Researcher: A tyrosine flanked by a glutamate and an arginine stands out on the helical surface of our target, a YlbF family regulator from Clostridia. The binder is a nanobody, numbered sequentially along its chain.

The target sequence is MSVSERAYELAKTLRESEEYRKYAEAKEKLQKDEENANMLQEFRRKQIELQIAEMAGEDIENCLEQLESIYQVLSMNPVVNEFLTAEYRLARLMTDVNRIIGEALDLWIDLDYVKKYMN

The starting nanobody is QVQLVESGGGLVQTGDSLRLSCAASGRTGLVYLMGWFRQAPGKERELVAAIYSVNGDTYYADFAKGRFTISRDNAKNMLYLRMSSLKPEDTAVYYCAATFNPIFSSSAESYSYWGQGTQVTVSS

Here is the predicted structure of the unmutated complex.
Amino acid sequence: MSVSERAYELAKTLRESEEYRKYAEAKEKLQKDEENANMLQEFRRKQIELQIAEMAGEDIENCLEQLESIYQVLSMNPVVNEFLTAEYRLARLMTDVNRIIGEALDLWIDLDYVKKYMN
Amino acid sequence: QVQLVESGGGLVQTGDSLRLSCAASGRTGLVYLMGWFRQAPGKERELVAAIYSVNGDTYYADFAKGRFTISRDNAKNMLYLRMSSLKPEDTAVYYCAATFNPIFSSSAESYSYWGQGTQVTVSS
Repeated sequence: MSVSERAYELAKTLRESEEYRKYAEAKEKLQKDEENANMLQEFRRKQIELQIAEMAGEDIENCLEQLESIYQVLSMNPVVNEFLTAEYRLARLMTDVNRIIGEALDLWIDLDYVKKYMN
Repeated sequence: QVQLVESGGGLVQTGDSLRLSCAASGRTGLVYLMGWFRQAPGKERELVAAIYSVNGDTYYADFAKGRFTISRDNAKNMLYLRMSSLKPEDTAVYYCAATFNPIFSSSAESYSYWGQGTQVTVSS
């Protein structure tokens, strides 16, 4: 079986996972109410603004105050909270998948061997 | 701005337990993800455990599962790492880290705020 065929099998398994199912369900609930979806979108836009301001070395105090205000409202919204939780758990799963793949690739480079002969 | 100060490191023996603490101050209301990283001599920082502020969900690196417990006290703005069954390979500087980004990441580059670190040394 080719690498591509194995990758499609992995994608299918991920799509069938509890993490993805909960994410898709929470996303659908979020999208049913435009106010909830817009609230989250505003929050993410402000996070990007914060990142840009930090990279530019600008004063971020006003951006942080705005983010705090938005978060207070978001954290009280059960639909948004459910989505953020599901997104977090899916990202956690993807981190594990990426770690497994990364460790397998490192098996092609024997770092203990290199350290042994370079030290 | 978020300030992080670690404490609780020290010299212990194989099999011992140790609890690390991290005091957070400043704009802690925006911290969505906090975690513990460790850095052994000559190695890169690696995630040990993380906790999501919204609901307290946790993540553990494989080496930490079953031995380490991350927890957070929101009222005190404290993050903890209880380490049990310690091994010499757990010897490292342990760092508390935080980010405003609600999306999980195990990469050190995704965390904006760092403590100065606390040394944990596990002797044979």

Modeller: That tyrosine is the target's Y88. Nothing here comes from an assay: the structures and all effects on binding are computed. Each trial is compared with the working design, the best so far.

Researcher: The first trial is L33Q in the binder's CDR1. The leucine has no assignable contacts, since the starting design lacks a reliable pose. Is the variant a stronger binder or a weaker one?

Modeller: A much stronger one, by prediction, and it becomes the working design. Q33 rests against target Y88. A polar amide may suit this spot better than leucine, though one contact hardly explains so large a change.

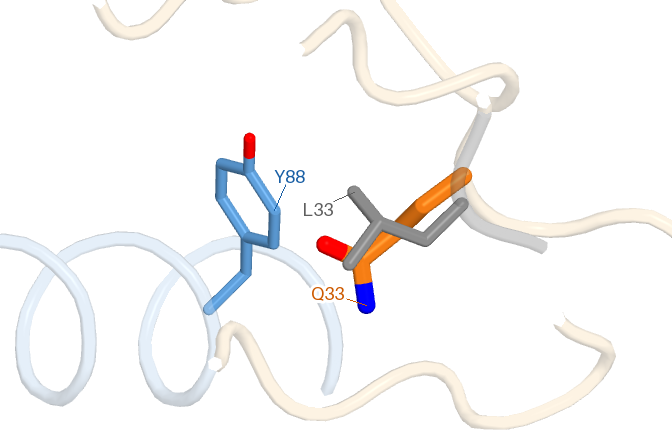
L33Q beside target Y88, with the old side chain in gray, the new one in orange and target residues in blue. Throughout, dashed lines are the polar contacts of just the one model drawn; a bond that most other predictions lack is treated as absent in the text.

Researcher: In CDR2, Y52 lies against target Y88 and hydrogen-bonds to the backbone of target L84. Does Y52V sacrifice binding strength?

Modeller: Yes, predicted strength falls sharply, so Y52 stays. Valine still touches Y88, and the binder's Y32 and Q33 gain contacts with it, but the backbone bond goes, and binder Q1 and R27 lose target L64. Valine is probably too small to replace the ring.

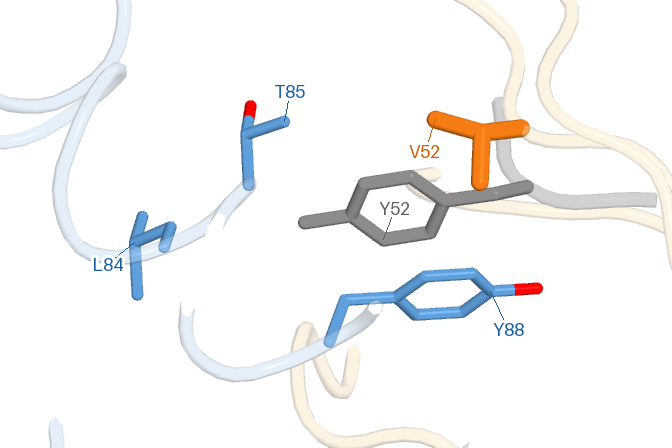
Y52V with target L84, T85 and Y88.

Researcher: Take D57S/P102L/S106Q. In CDR2, D57 forms a salt bridge with target R89. In CDR3, P102 sits against target F43 and L84, and S106 grazes target T95. What is the verdict?

Modeller: Detrimental in the prediction, and none is kept. L102 retains proline's partners, Q106 leans on T95, and S57 touches Y88 but has no salt bridge. Losing that charge pair is a plausible cause, though the three effects cannot be separated.

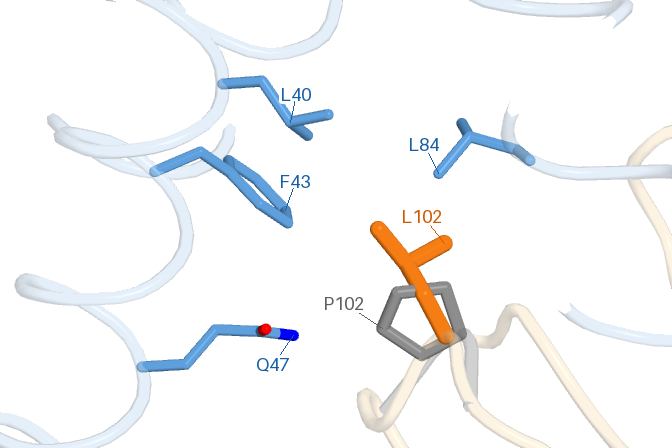
P102L with target L40, F43, Q47 and L84.

Researcher: D57W alone replaces the aspartate paired with target R89. Does it tighten or loosen the modelled complex?

Modeller: It loosens it greatly, leaving no trustworthy pose, so D57 stays. Tryptophan removes the negative charge and adds much bulk, and either could be unwelcome beside the target's R89 and R92.

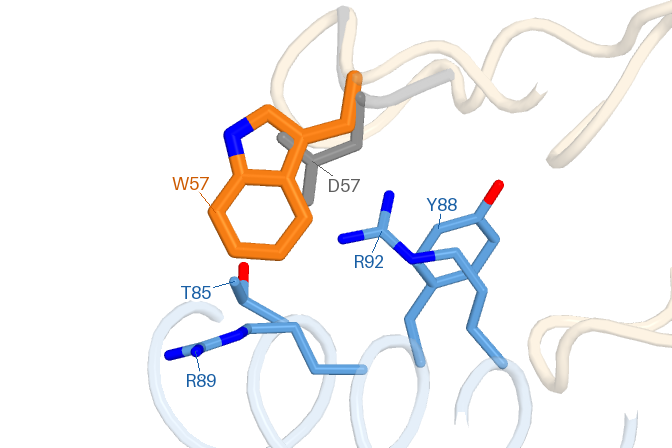
D57W with target T85, Y88, R89 and R92.

Researcher: L30 in CDR1 nestles against target L67, E68 and Y71. Does L30H make a stronger binder or a weaker one?

Modeller: A weaker one is predicted, and leucine remains. Histidine touches target L64 and E68 but leaves L67 and Y71. Binder R27 gains a salt bridge to target E65, while it and Q1 lose L64. This largely nonpolar patch seems to prefer leucine to a polar ring.

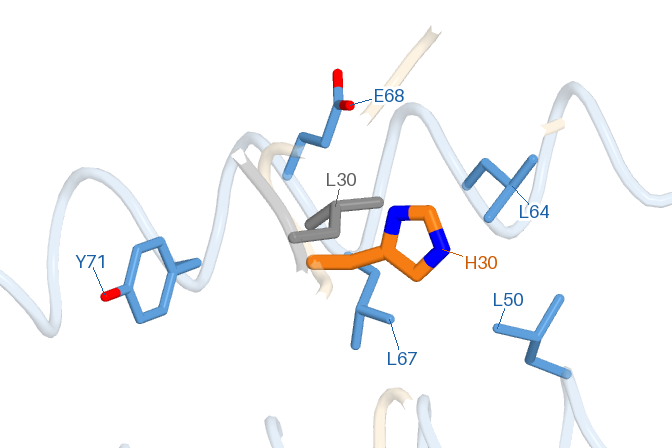
L30H with target L50, L64, L67, E68 and Y71.

Researcher: F104 in CDR3 lies across target Y88, A91, R92 and T95. Does F104L cost binding strength?

Modeller: Yes, heavily in the model, and it is dropped. The nanobody no longer has a dependable placement. Leucine is also hydrophobic, so the broad, flat shape of phenylalanine is probably what suits this stretch of helix.

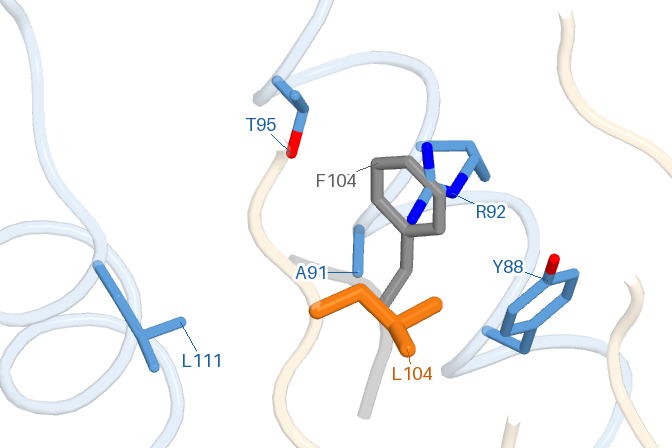
F104L with target Y88, A91, R92, T95 and L111.

Researcher: What is the verdict on S106E, where the serine only brushes target T95?

Modeller: Detrimental to predicted binding, so serine stays. Yet E106 rests on T95 and forms a salt bridge with target R99, which also gains a hydrogen bond from binder Y59. The contacts do not explain the loss, a reminder that an added salt bridge need not help.

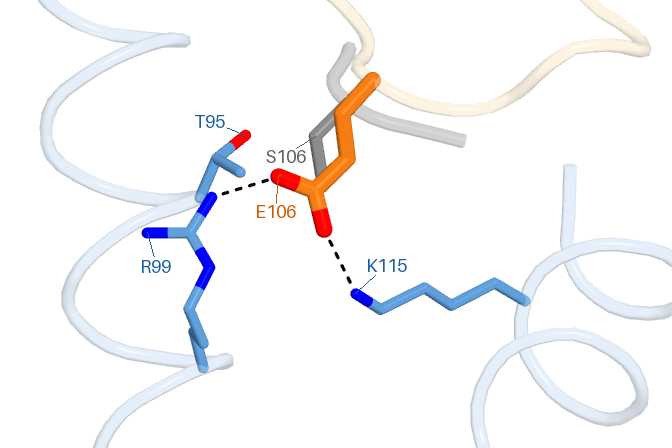
S106E with target T95, R99 and K115.

Researcher: Y52F removes the hydroxyl from the ring that touches target Y88 and bonds to the L84 backbone. Does the computed complex tighten or loosen?

Modeller: It tightens, and F52 joins the working design. The ring now contacts target L84, T85 and Y88. Elsewhere, binder V54 reaches target N81 and binder K65 leaves the like-charged target R99, although a hydrogen bond from binder Y59 to target D96 is lost. Set beside the valine result, this suggests that the ring matters and may sit better without its hydroxyl.

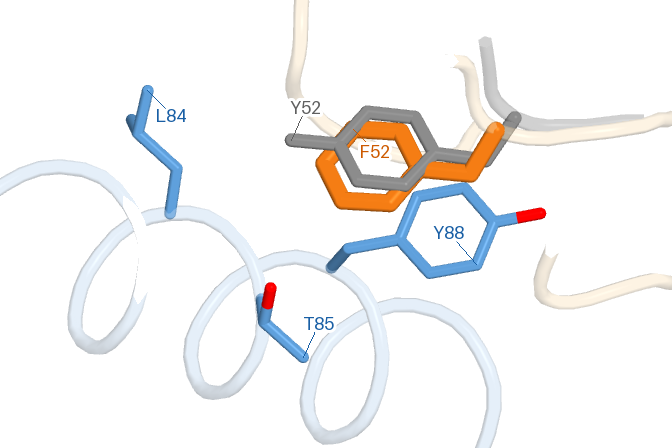
Y52F with target L84, T85 and Y88.

Researcher: Consider F52L/I103L/S106G. F52 covers target L84, T85 and Y88, I103 touches target E87, and S106 skims target T95. Stronger or weaker?

Modeller: Far weaker by prediction, with no credible pose, and all three are discarded. Losing the ring at 52 would fit the valine result, but the reshaped side chain at 103 or a more flexible glycine at 106 could also contribute.

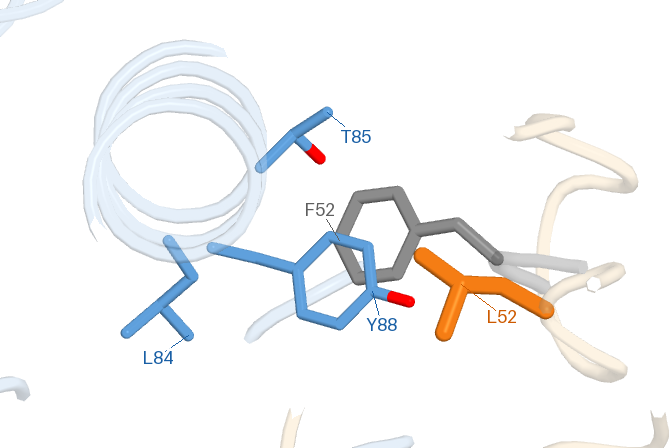
F52L with target L84, T85 and Y88.

Researcher: R27 in CDR1 forms salt bridges with target E61 and E68 and lies along L64. Does R27I give up binding strength?

Modeller: Yes, the predicted loss is large, so arginine is retained. Isoleucine makes no lasting contact with the target. It has neither the reach nor the positive charge that this acidic patch appears to favor.

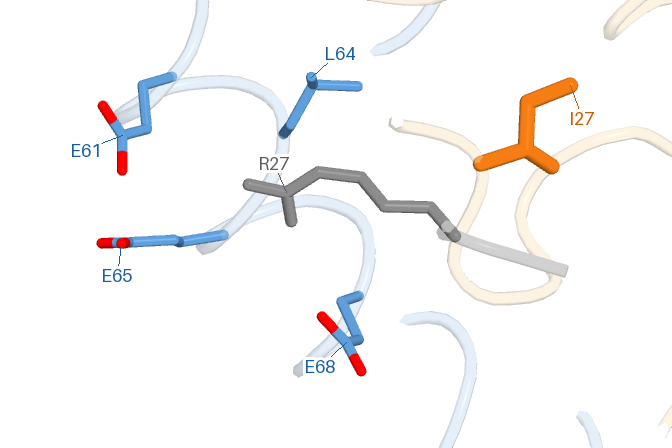
R27I with target E61, L64, E65 and E68.

Researcher: Next is Y32F/D57E. Y32 in CDR1 contacts target F43, Y71 and L84, while D57 touches target Y88 and pairs with R89. Your verdict?

Modeller: Beneficial in the model, and both are carried forward. F32 keeps F43 and Y71, while E57 forms salt bridges with both R89 and R92. Binder L30 trades target Y71 for F43, and binder V54 gains L84. Glutamate's extra reach and a less polar ring among aromatics could each help, but neither is tested alone.

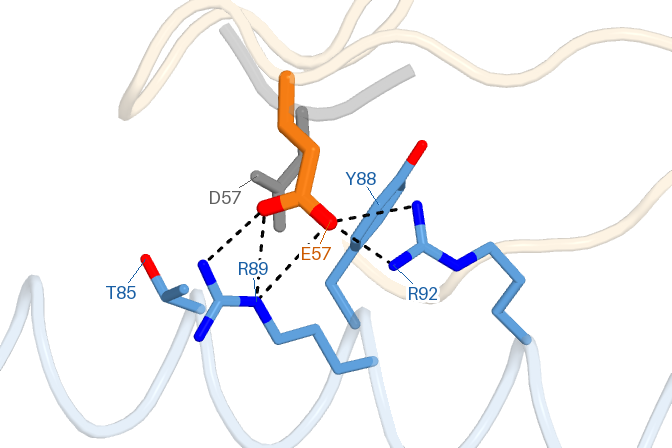
D57E with target T85, Y88, R89 and R92.

Researcher: Y113 in CDR3 hydrogen-bonds to target E54. In the model, does Y113W tighten or loosen the complex?

Modeller: It loosens it considerably, so Y113 stays. Tryptophan finds no consistent partner, and the contacts of binder L30 and R27 shift as well. Tyrosine's hydroxyl probably reaches E54 in a way the indole nitrogen cannot.

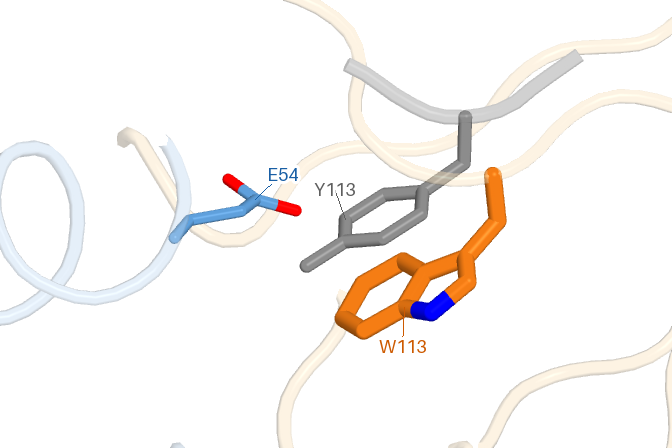
Y113W with target E54.

Researcher: In G29S/P102S/S106D, G29 of CDR1 only grazes target Y71, P102 rests on target L84, and S106 lightly touches target T95. Is this a stronger or a weaker binder?

Modeller: A stronger one is predicted, and all three enter the working design. S29 hydrogen-bonds to target E68, S102 hydrogen-bonds to target R44, and D106 sits against T95. Small hydroxyl side chains may suit these charged neighbors, although this trial cannot apportion the credit.

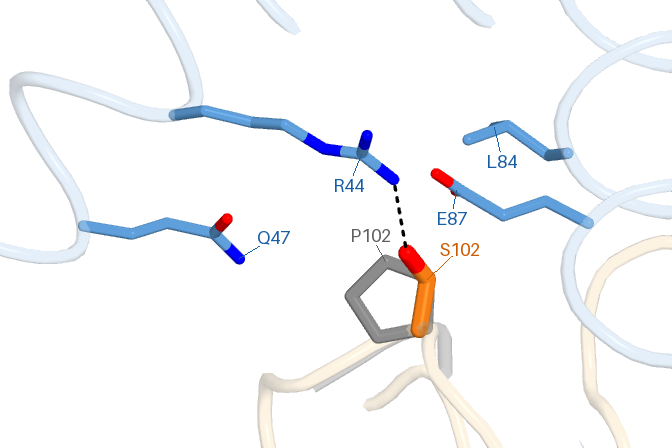
P102S with target R44, Q47, L84 and E87.

Researcher: Y59 in CDR2 leans on target R92. Does Y59S sacrifice binding strength?

Modeller: No, predicted strength is about the same, and with no clear gain Y59 stays. Serine hydrogen-bonds to target Y88 and R92, which may compensate for the lost ring contact.

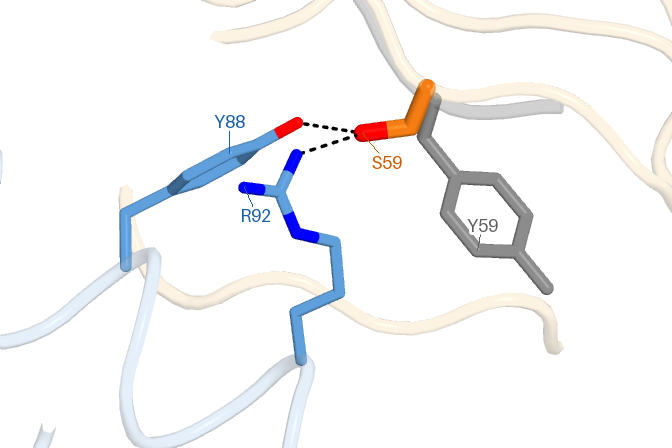
Y59S with target Y88 and R92.

Researcher: D106S restores serine where the aspartate rests on target T95. What is the verdict?

Modeller: Neutral in the prediction, and D106 stays. Serine makes only glancing contact with target T95 and D112. Since the reversal changes so little, the earlier gain probably comes from G29S, P102S or both.

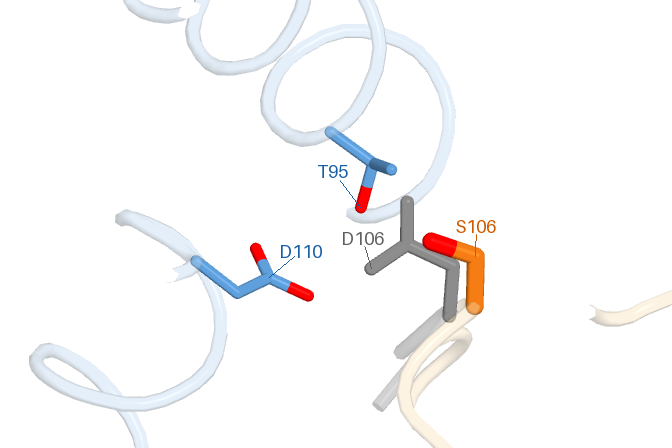
D106S with target T95 and D110.

Researcher: Which design comes out best overall?

Modeller: The one carrying G29S/Y32F/L33Q/Y52F/D57E/P102S/S106D. It has a confidently modelled interface and is predicted to bind far better than the start.

Its sequence is QVQLVESGGGLVQTGDSLRLSCAASGRTSLVFQMGWFRQAPGKERELVAAIFSVNGETYYADFAKGRFTISRDNAKNMLYLRMSSLKPEDTAVYYCAATFNSIFSDSAESYSYWGQGTQVTVSS

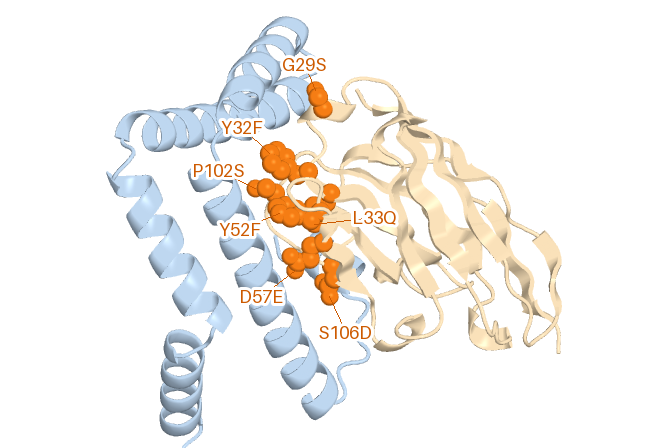
The whole final complex, with the target in pale blue, the binder in pale orange and side chains that differ from the start as orange spheres.

Researcher: So what does this target want from a binder?

Modeller: The predictions favor surrounding target Y88 with phenylalanines at binder positions 52 and 104 and a glutamine at 33. They favor complementary charges on either side: arginine at binder 27 for target E61 and E68, and an acid at 57 for target R89, with glutamate also reaching R92. Leucine at binder 30 suits the patch around target F43 and L67, and tyrosine at 113 supplies a hydrogen bond to target E54.

Phenylalanine at binder 32 and serines at 29 and 102 also appear favorable, though only as parts of combined substitutions. Position 59 accepts tyrosine or serine, and 106 accepts serine or aspartate.

The predictions argue against replacing the rings at 52 and 104 with aliphatic side chains, removing the charge at 27 or 57, and placing histidine at 30 or tryptophan at 57 or 113. They also disfavor glutamate at 106, despite the salt bridge it makes.